# A helical minibinder on OBP2: questions and answers about its interface

## The starting design and how it sits

What is being bound, and by what? The target is OBP2, an odorant-binding protein from Mythimna moths. The binder is a 74-residue minibinder built from short helices.

Target, OBP2: MSDFTCIILCALVMSISRVDAGVPLGLGDINAILLDCANKNKVTNDQLRAVVKSQDTTNVNPCFFACLFKKSRFLNGKGDLDVNAGLAYVKQVMPNRPEIAMVENVVKKCESVKNVPVKDGAAGCERAALVVACLVEQKKTLKPK

Binder, starting design: SLSPDEMAYLMFLAAFFPEEYKEKVSKEEIKEFVKSLPPDEELLALFMLAMLRAFKGDDISDEVEKAVEEKFGQ

How does the starting design sit? Helix 4 of the binder supplies most of the contacts. Its Leu43, Leu44 and Phe47 rest on greasy target residues, among them Leu34, Leu35 and Phe64. Glu42 pairs with the target's Asn45 and Arg49, and Phe55, near the helix's end, lies against target Leu135, Val136 and Lys139. Helix 1 touches target Leu27 through Asp5 and Ala8, while Tyr21 on helix 2 hydrogen-bonds to target Glu99.

How far can this be trusted? Both the structures and the verdicts below come from computed predictions; nobody has measured binding here.

## Helix 4 along the target's helices

Problem: Suppose someone swapped in p.Leu10Ile/p.Leu43Ala/p.Ala50Asp. In the starting design, Leu10 on helix 1 has no lasting target contact, Leu43 lies against target Leu35 and Leu48, and Ala50 meets target Val51. Would that be an upgrade for binding?

Solution: No, a predicted downgrade, and the starting design remains the running best. The model finds no reliable placement for this variant, so its new contacts can't be read. Trimming Leu43 and putting a charge beside Val51 are both plausible costs, but the three substitutions came together and can't be separated.

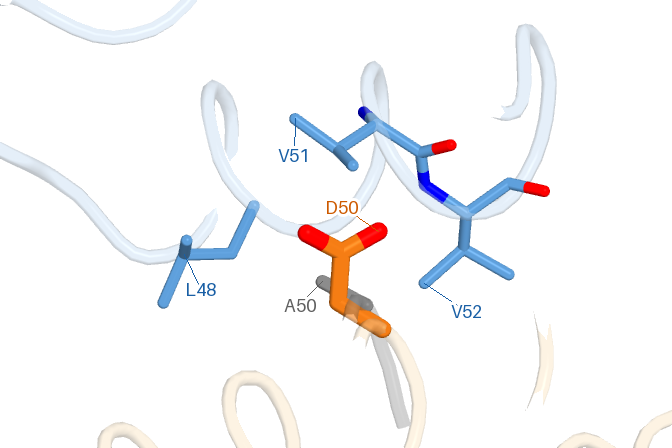
Close-up of p.Ala50Asp laid onto the earlier design's pose, with the old side chain gray, the new one orange, and target Leu48, Val51 and Val52 blue. Dashes in these pictures mark polar contacts in a single prediction; a bond that most other predictions lack is treated as absent in the text.

Problem: Is predicted binding gained or reduced with p.Leu44Ser? Leu44 sits one position along helix 4 and leans on target Asn31 and Leu34.

Solution: Neither; the prediction is essentially unchanged, and the starting design is kept. Ser44 stays against target Asn31 and hydrogen-bonds to it through both side chain and backbone, but loses Leu34. The binder also shifts, with Asp5 reaching target Gly26 and Glu20 leaving target Met102. New polar bonds to Asn31 probably offset the lost greasy contact.

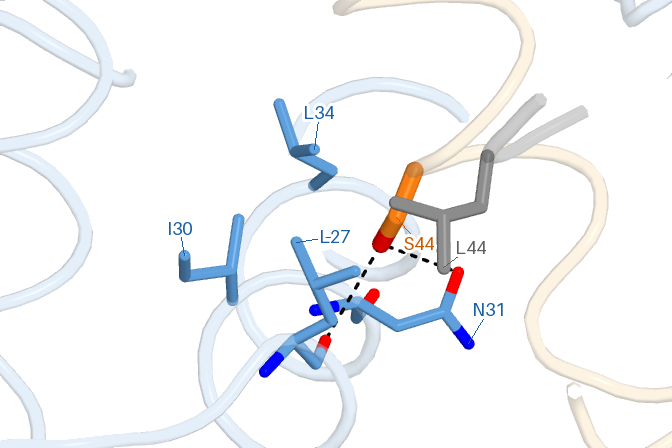
Close-up of p.Leu44Ser with target Leu27, Ile30, Asn31 and Leu34.

Problem: Is p.Phe55Leu harmful or helpful to the complex with the target? Phe55 lies against target Leu135, Val136 and Lys139.

Solution: Harmful, by prediction, so the running best is still the starting design. The variant has no dependable modelled pose, and what Leu55 touches is unknown. Leucine is greasy too, but it is smaller and has no aromatic ring, which likely leaves this site less well filled.

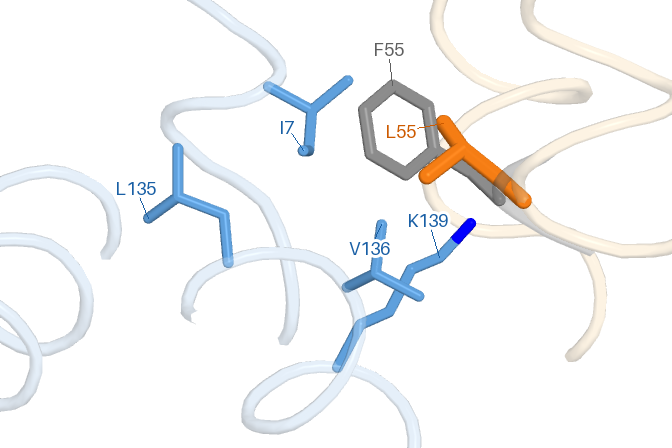
Close-up of p.Phe55Leu with target Ile7, Leu135, Val136 and Lys139.

Problem: Suppose someone swapped in p.Leu43Asp alone. Leu43 rests on target Leu35 and Leu48. Would that be an upgrade for binding?

Solution: No, a downgrade in the prediction, and the starting design stays in place. Again no trustworthy pose emerges. A negative charge is a poor match for a spot lined by leucines, which is the likely reason. Here the substitution stands alone, so the loss belongs to position 43.

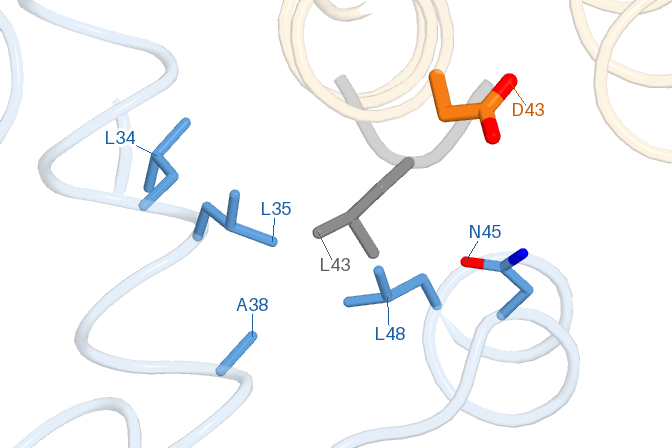
Close-up of p.Leu43Asp with target Leu34, Leu35, Ala38, Asn45 and Leu48.

## Position 47 and its neighbors

Problem: Is predicted binding gained or reduced with p.Phe47Tyr/p.Ala54Ile? Phe47 fills a greasy site formed by target Leu34, Phe64 and Leu68. Ala54, further along helix 4, only grazes target Gln55, Thr57 and Val136.

Solution: Gained, by prediction, and this variant becomes the running best. Tyr47 keeps the same three neighbors, while Ile54 now rests on target Val51 and Thr57. Elsewhere, the binder's Arg53 gains hydrogen bonds to the backbone of target Lys53 and, through its own backbone, to target Gln55. Asp5 reaches target Ile16, while Glu20 leaves Met102 and Met51 leaves Phe65. The larger greasy side chain at 54 may help, but this pair alone can't show which substitution matters.

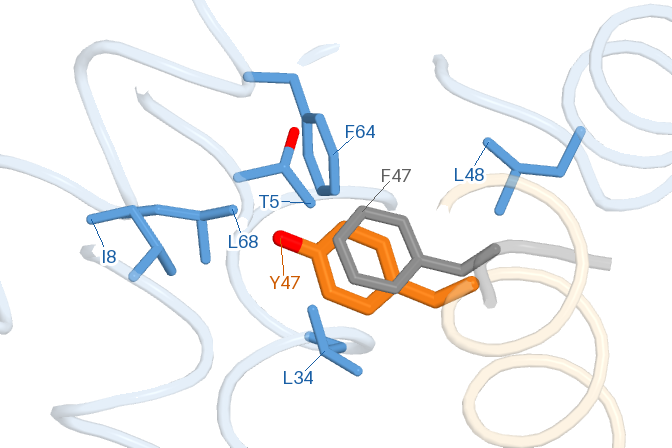
Close-up of p.Phe47Tyr with target Thr5, Ile8, Leu34, Leu48, Phe64 and Leu68.

Problem: Is p.Leu43Gln/p.Ala50Tyr/p.Ile54Glu harmful or helpful to the complex with the target? In the running best, Leu43 lies against target Leu34 and Leu35, Ala50 against Val51, and Ile54 against Val51 and Thr57.

Solution: Strongly harmful, according to the prediction, so the Tyr47/Ile54 design is retained. No reliable pose is found, and the new contacts are unknown. Two greasy side chains give way to polar or charged ones and a small one to a bulky ring. Any of these could contribute, and the trial doesn't say which does.

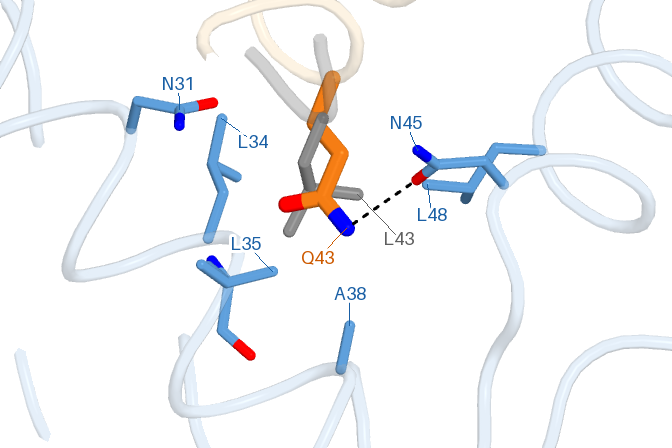
Close-up of p.Leu43Gln with target Asn31, Leu34, Leu35, Ala38, Asn45 and Leu48.

Problem: Suppose someone swapped in p.Tyr47Phe, restoring the original residue while keeping Ile54. Tyr47 touches target Leu34, Phe64 and Leu68. Would that be an upgrade for binding?

Solution: Yes, a predicted upgrade, and the new running best. Phe47 holds those three contacts and adds target Phe4. Further away, Glu6 forms a salt bridge with target Arg97, Tyr9 meets Glu99 and Phe17 meets Leu142, while Asp5 leaves Ile16. Losing the polar hydroxyl probably suits such a greasy site. This design differs from the starting one only by p.Ala54Ile, so that substitution is favored on its own.

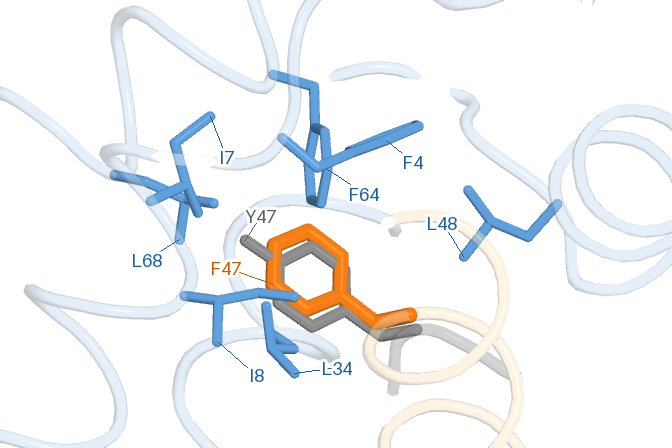
Close-up of p.Tyr47Phe with target Phe4, Ile7, Ile8, Leu34, Leu48, Phe64 and Leu68.

## The loop after helix 4, and the outer helices

Problem: Is predicted binding gained or reduced with p.Gly57Pro? Gly57 lies in the loop after helix 4 and makes only slight contact with target Gln55.

Solution: Reduced, by prediction, and the running best is unchanged. Pro57 has no lasting target contact, and the whole pose moves. Leu43 gains target Ala38 and Ile54 gains Gln55, but Glu6 loses its salt bridge with Arg97, and Tyr9 loses its contact with Arg97 and its hydrogen bond to Glu99. The slight contact at 57 doesn't explain the drop.

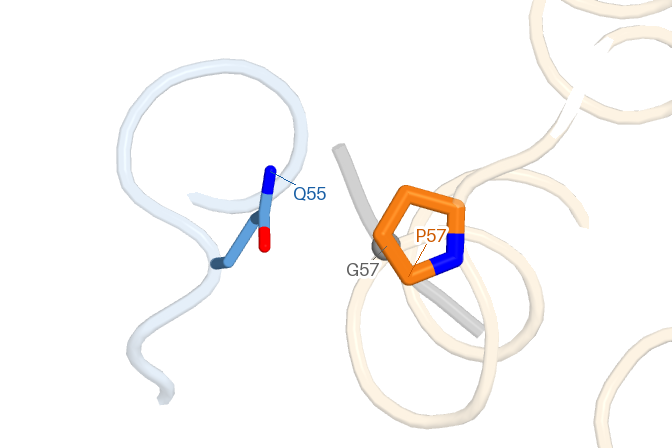
Close-up of p.Gly57Pro with target Gln55.

Problem: Is p.Ile60Phe harmful or helpful to the complex with the target? Ile60, on helix 5, has no lasting target contact.

Solution: Harmful, the model predicts, so the running best holds. Phe60 doesn't settle against the target either. The pose shifts: Tyr21 gains a hydrogen bond to target Glu99, while Glu6–Arg97, Tyr9–Glu99 and Phe17–Leu142 are lost. Nothing at position 60 itself accounts for the result.

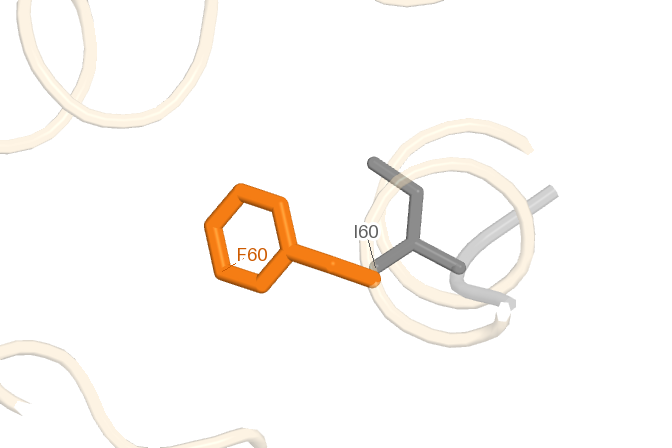
Close-up of p.Ile60Phe, with the old binder laid onto the new pose and no target residue near enough to draw.

Problem: Suppose someone swapped in p.Glu20Lys/p.Lys35Glu/p.Ser61Ala. Glu20 on helix 2 touches target Pro144, Lys35 on helix 3 has no lasting contact, and Ser61 on helix 5 brushes target Val52. Would that be an upgrade for binding?

Solution: Yes, an upgrade by prediction, and this variant becomes the running best. Yet none of the three new residues keeps a lasting target contact. The pose shifts, bringing Asp5 to target Gly26 and Phe47 to Val13, while the same three helix 1 and loop contacts vanish as with p.Ile60Phe. Those losses therefore don't decide the outcome by themselves. The contacts don't explain the gain, and no single substitution can claim it.

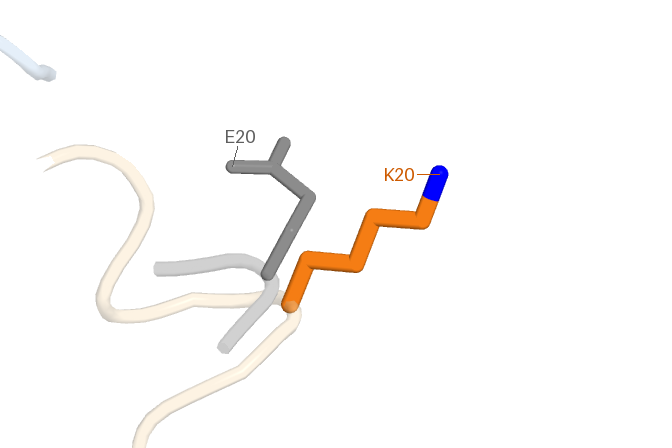
Close-up of p.Glu20Lys, with the old binder laid onto the new pose and no target residue near enough to draw.

## The end of helix 4 and the start of helix 1

Problem: Is predicted binding gained or reduced with p.Arg53Gln? The binder's Arg53, near the end of helix 4, lies along target Val52 and Gln55.

Solution: Greatly reduced, by prediction, and the running best stays. Gln53 keeps both neighbors and even adds a side-chain hydrogen bond to the backbone of Val52. The pose shifts, though: Phe47 loses Val13 and Leu49 loses Val52, while Val64 gains Val52 and Glu65 pairs with target Lys53. The substitution removes a positive charge, but the local contacts don't explain so large a fall.

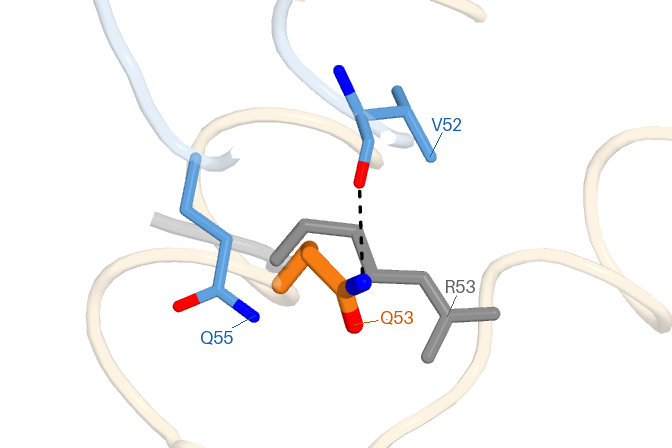
Close-up of p.Arg53Gln with target Val52 and Gln55.

Problem: Is p.Pro4Lys harmful or helpful to the complex with the target? Pro4, at the start of helix 1, lightly meets target Leu27.

Solution: Harmful, in the prediction, so nothing is carried forward. Lys4 has no lasting target contact. Asp5 gains Leu27 and Tyr9 a hydrogen bond to Arg97, but Phe47 loses Val13. A charged side chain is probably less suited than proline to the area near greasy Leu27, though the original contact was slight.

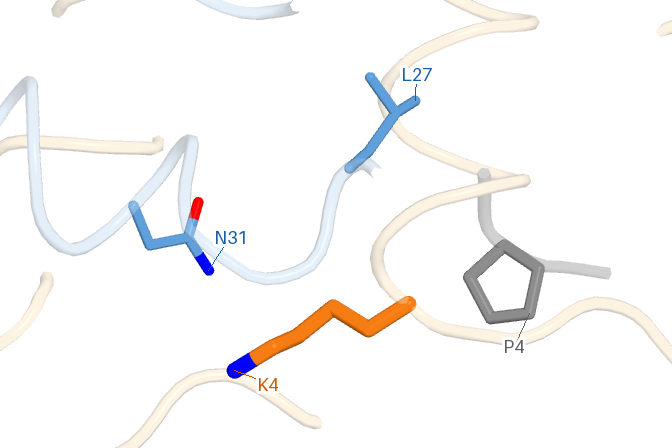
Close-up of p.Pro4Lys with target Leu27 and Asn31.

Problem: Suppose someone swapped in p.Met51Leu. Met51, on helix 4, has no lasting target contact in the running best. Would that be an upgrade for binding?

Solution: No, more of a wash by prediction, and the running best is kept. Leu51 only grazes target Leu9. Both side chains are greasy and uncharged, which fits the small effect.

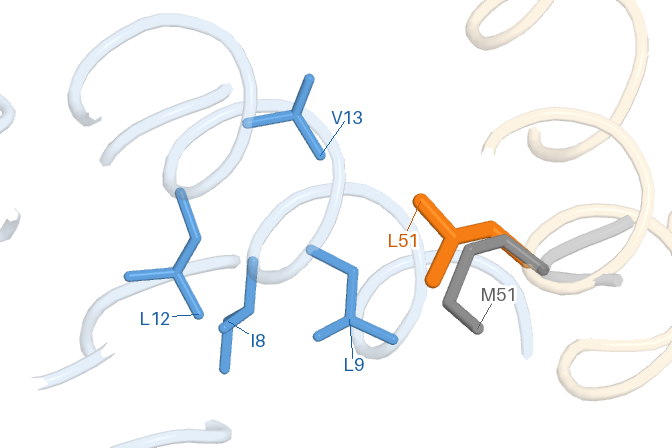
Close-up of p.Met51Leu with target Ile8, Leu9, Leu12 and Val13.

Problem: Is predicted binding gained or reduced with p.Lys56Gly? The binder's Lys56, in the loop after helix 4, hydrogen-bonds to target Gln55 and lies against target Lys139.

Solution: Gained, by prediction, giving a new running best. Gly56 makes a backbone hydrogen bond to target Lys143. Phe47 loses Val13, and Ala50 and Ile54 both lose Val51, so the gain isn't a matter of more contacts. Removing a positive charge that sat beside Lys139 is a likely reason.

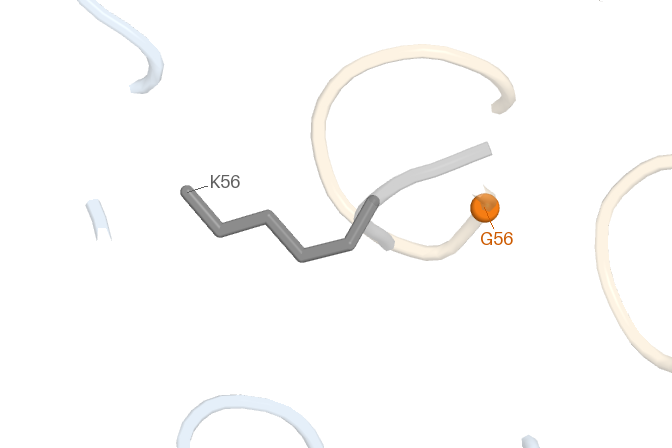
Close-up of p.Lys56Gly, with the old binder laid onto the new pose and no target residue near enough to draw.

## Helix 1 and the Phe55 site

Problem: Is p.Glu6Gln/p.Ala8Val harmful or helpful to the complex with the target? Glu6 has no lasting target contact in the running best, while Ala8 rests on target Leu27.

Solution: Very harmful, by prediction, and the running best survives. Neither Gln6 nor Val8 holds a lasting contact. As the pose shifts, Asp5 gives up its hydrogen bond to the backbone of Leu27 for contact with Ile30, and Tyr9 loses Arg97 and its hydrogen bond to Glu99. Leu43 gains a backbone hydrogen bond to Asn45, and Ala50 regains Val51. Valine may be too large beside Leu27, but the two substitutions aren't separated.

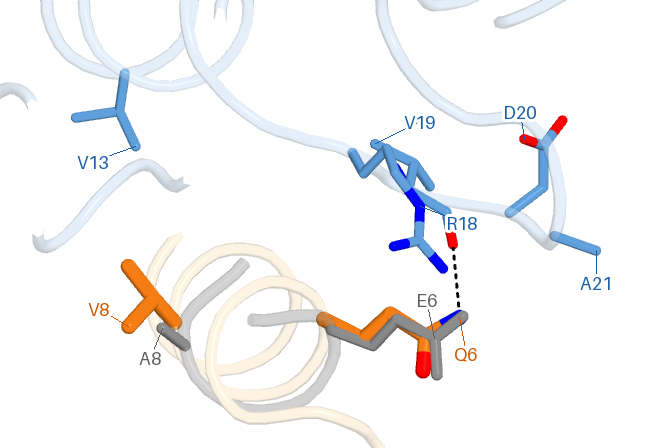
Close-up of p.Glu6Gln/p.Ala8Val, with the old binder laid onto the new pose and target Val13, Arg18, Val19, Asp20 and Ala21.

Problem: Suppose someone swapped in p.Phe55Gln. Phe55 now touches target Asp3, Thr5, Leu135, Val136 and Lys139, with a backbone hydrogen bond to Lys139. Would that be an upgrade for binding?

Solution: No, a predicted downgrade, and the running best stands. Gln55 touches only target Cys6, although Ala50 regains Val51. A polar side chain without a ring likely can't replace the broad contact of phenylalanine.

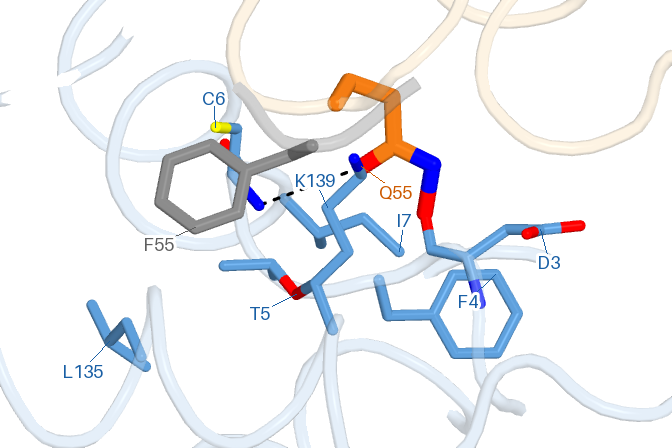
Close-up of p.Phe55Gln with target Asp3, Phe4, Thr5, Cys6, Ile7, Leu135 and Lys139.

## The finished design

Which design comes out on top? It is the p.Lys56Gly variant, which differs from the starting design by p.Glu20Lys/p.Lys35Glu/p.Ala54Ile/p.Lys56Gly/p.Ser61Ala. It is predicted to bind far better than the start.

Final design: SLSPDEMAYLMFLAAFFPEKYKEKVSKEEIKEFVESLPPDEELLALFMLAMLRIFGGDDIADEVEKAVEEKFGQ

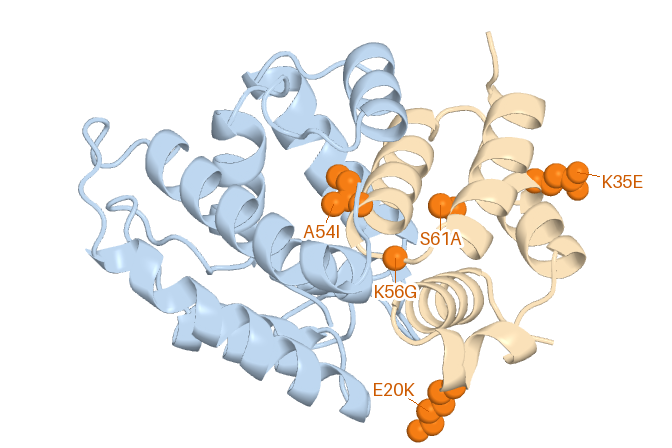
The whole final complex, with the target pale blue, the binder pale orange, and the side chains that differ from the start as orange spheres.

## What this target wants from a binder

Which positions carry the interface? The predictions favor a greasy helix 4. Position 43 wants leucine: aspartate fails there alone, and alanine and glutamine sit in losing combinations. Position 47 favors phenylalanine over tyrosine, and position 55 favors phenylalanine over both leucine and glutamine. Isoleucine is preferred to alanine at 54. Position 44 is more tolerant, since serine can bond to target Asn31, and methionine and leucine are interchangeable at 51.

What about the edges? Arginine is strongly favored over glutamine at 53, for reasons the contacts leave open. Glycine is preferred to lysine at 56, near the target's own lysines, and glycine to proline at 57. On helix 1, proline is favored over lysine at 4, and keeping Glu6 and Ala8 together looks prudent.

What should be avoided? Mainly charge or lost bulk where helix 4 meets the target's greasy residues. Positions without direct contact still deserve care: p.Ile60Phe is predicted to hurt, while the joint change at 20, 35 and 61 is predicted to help, and the contacts explain neither.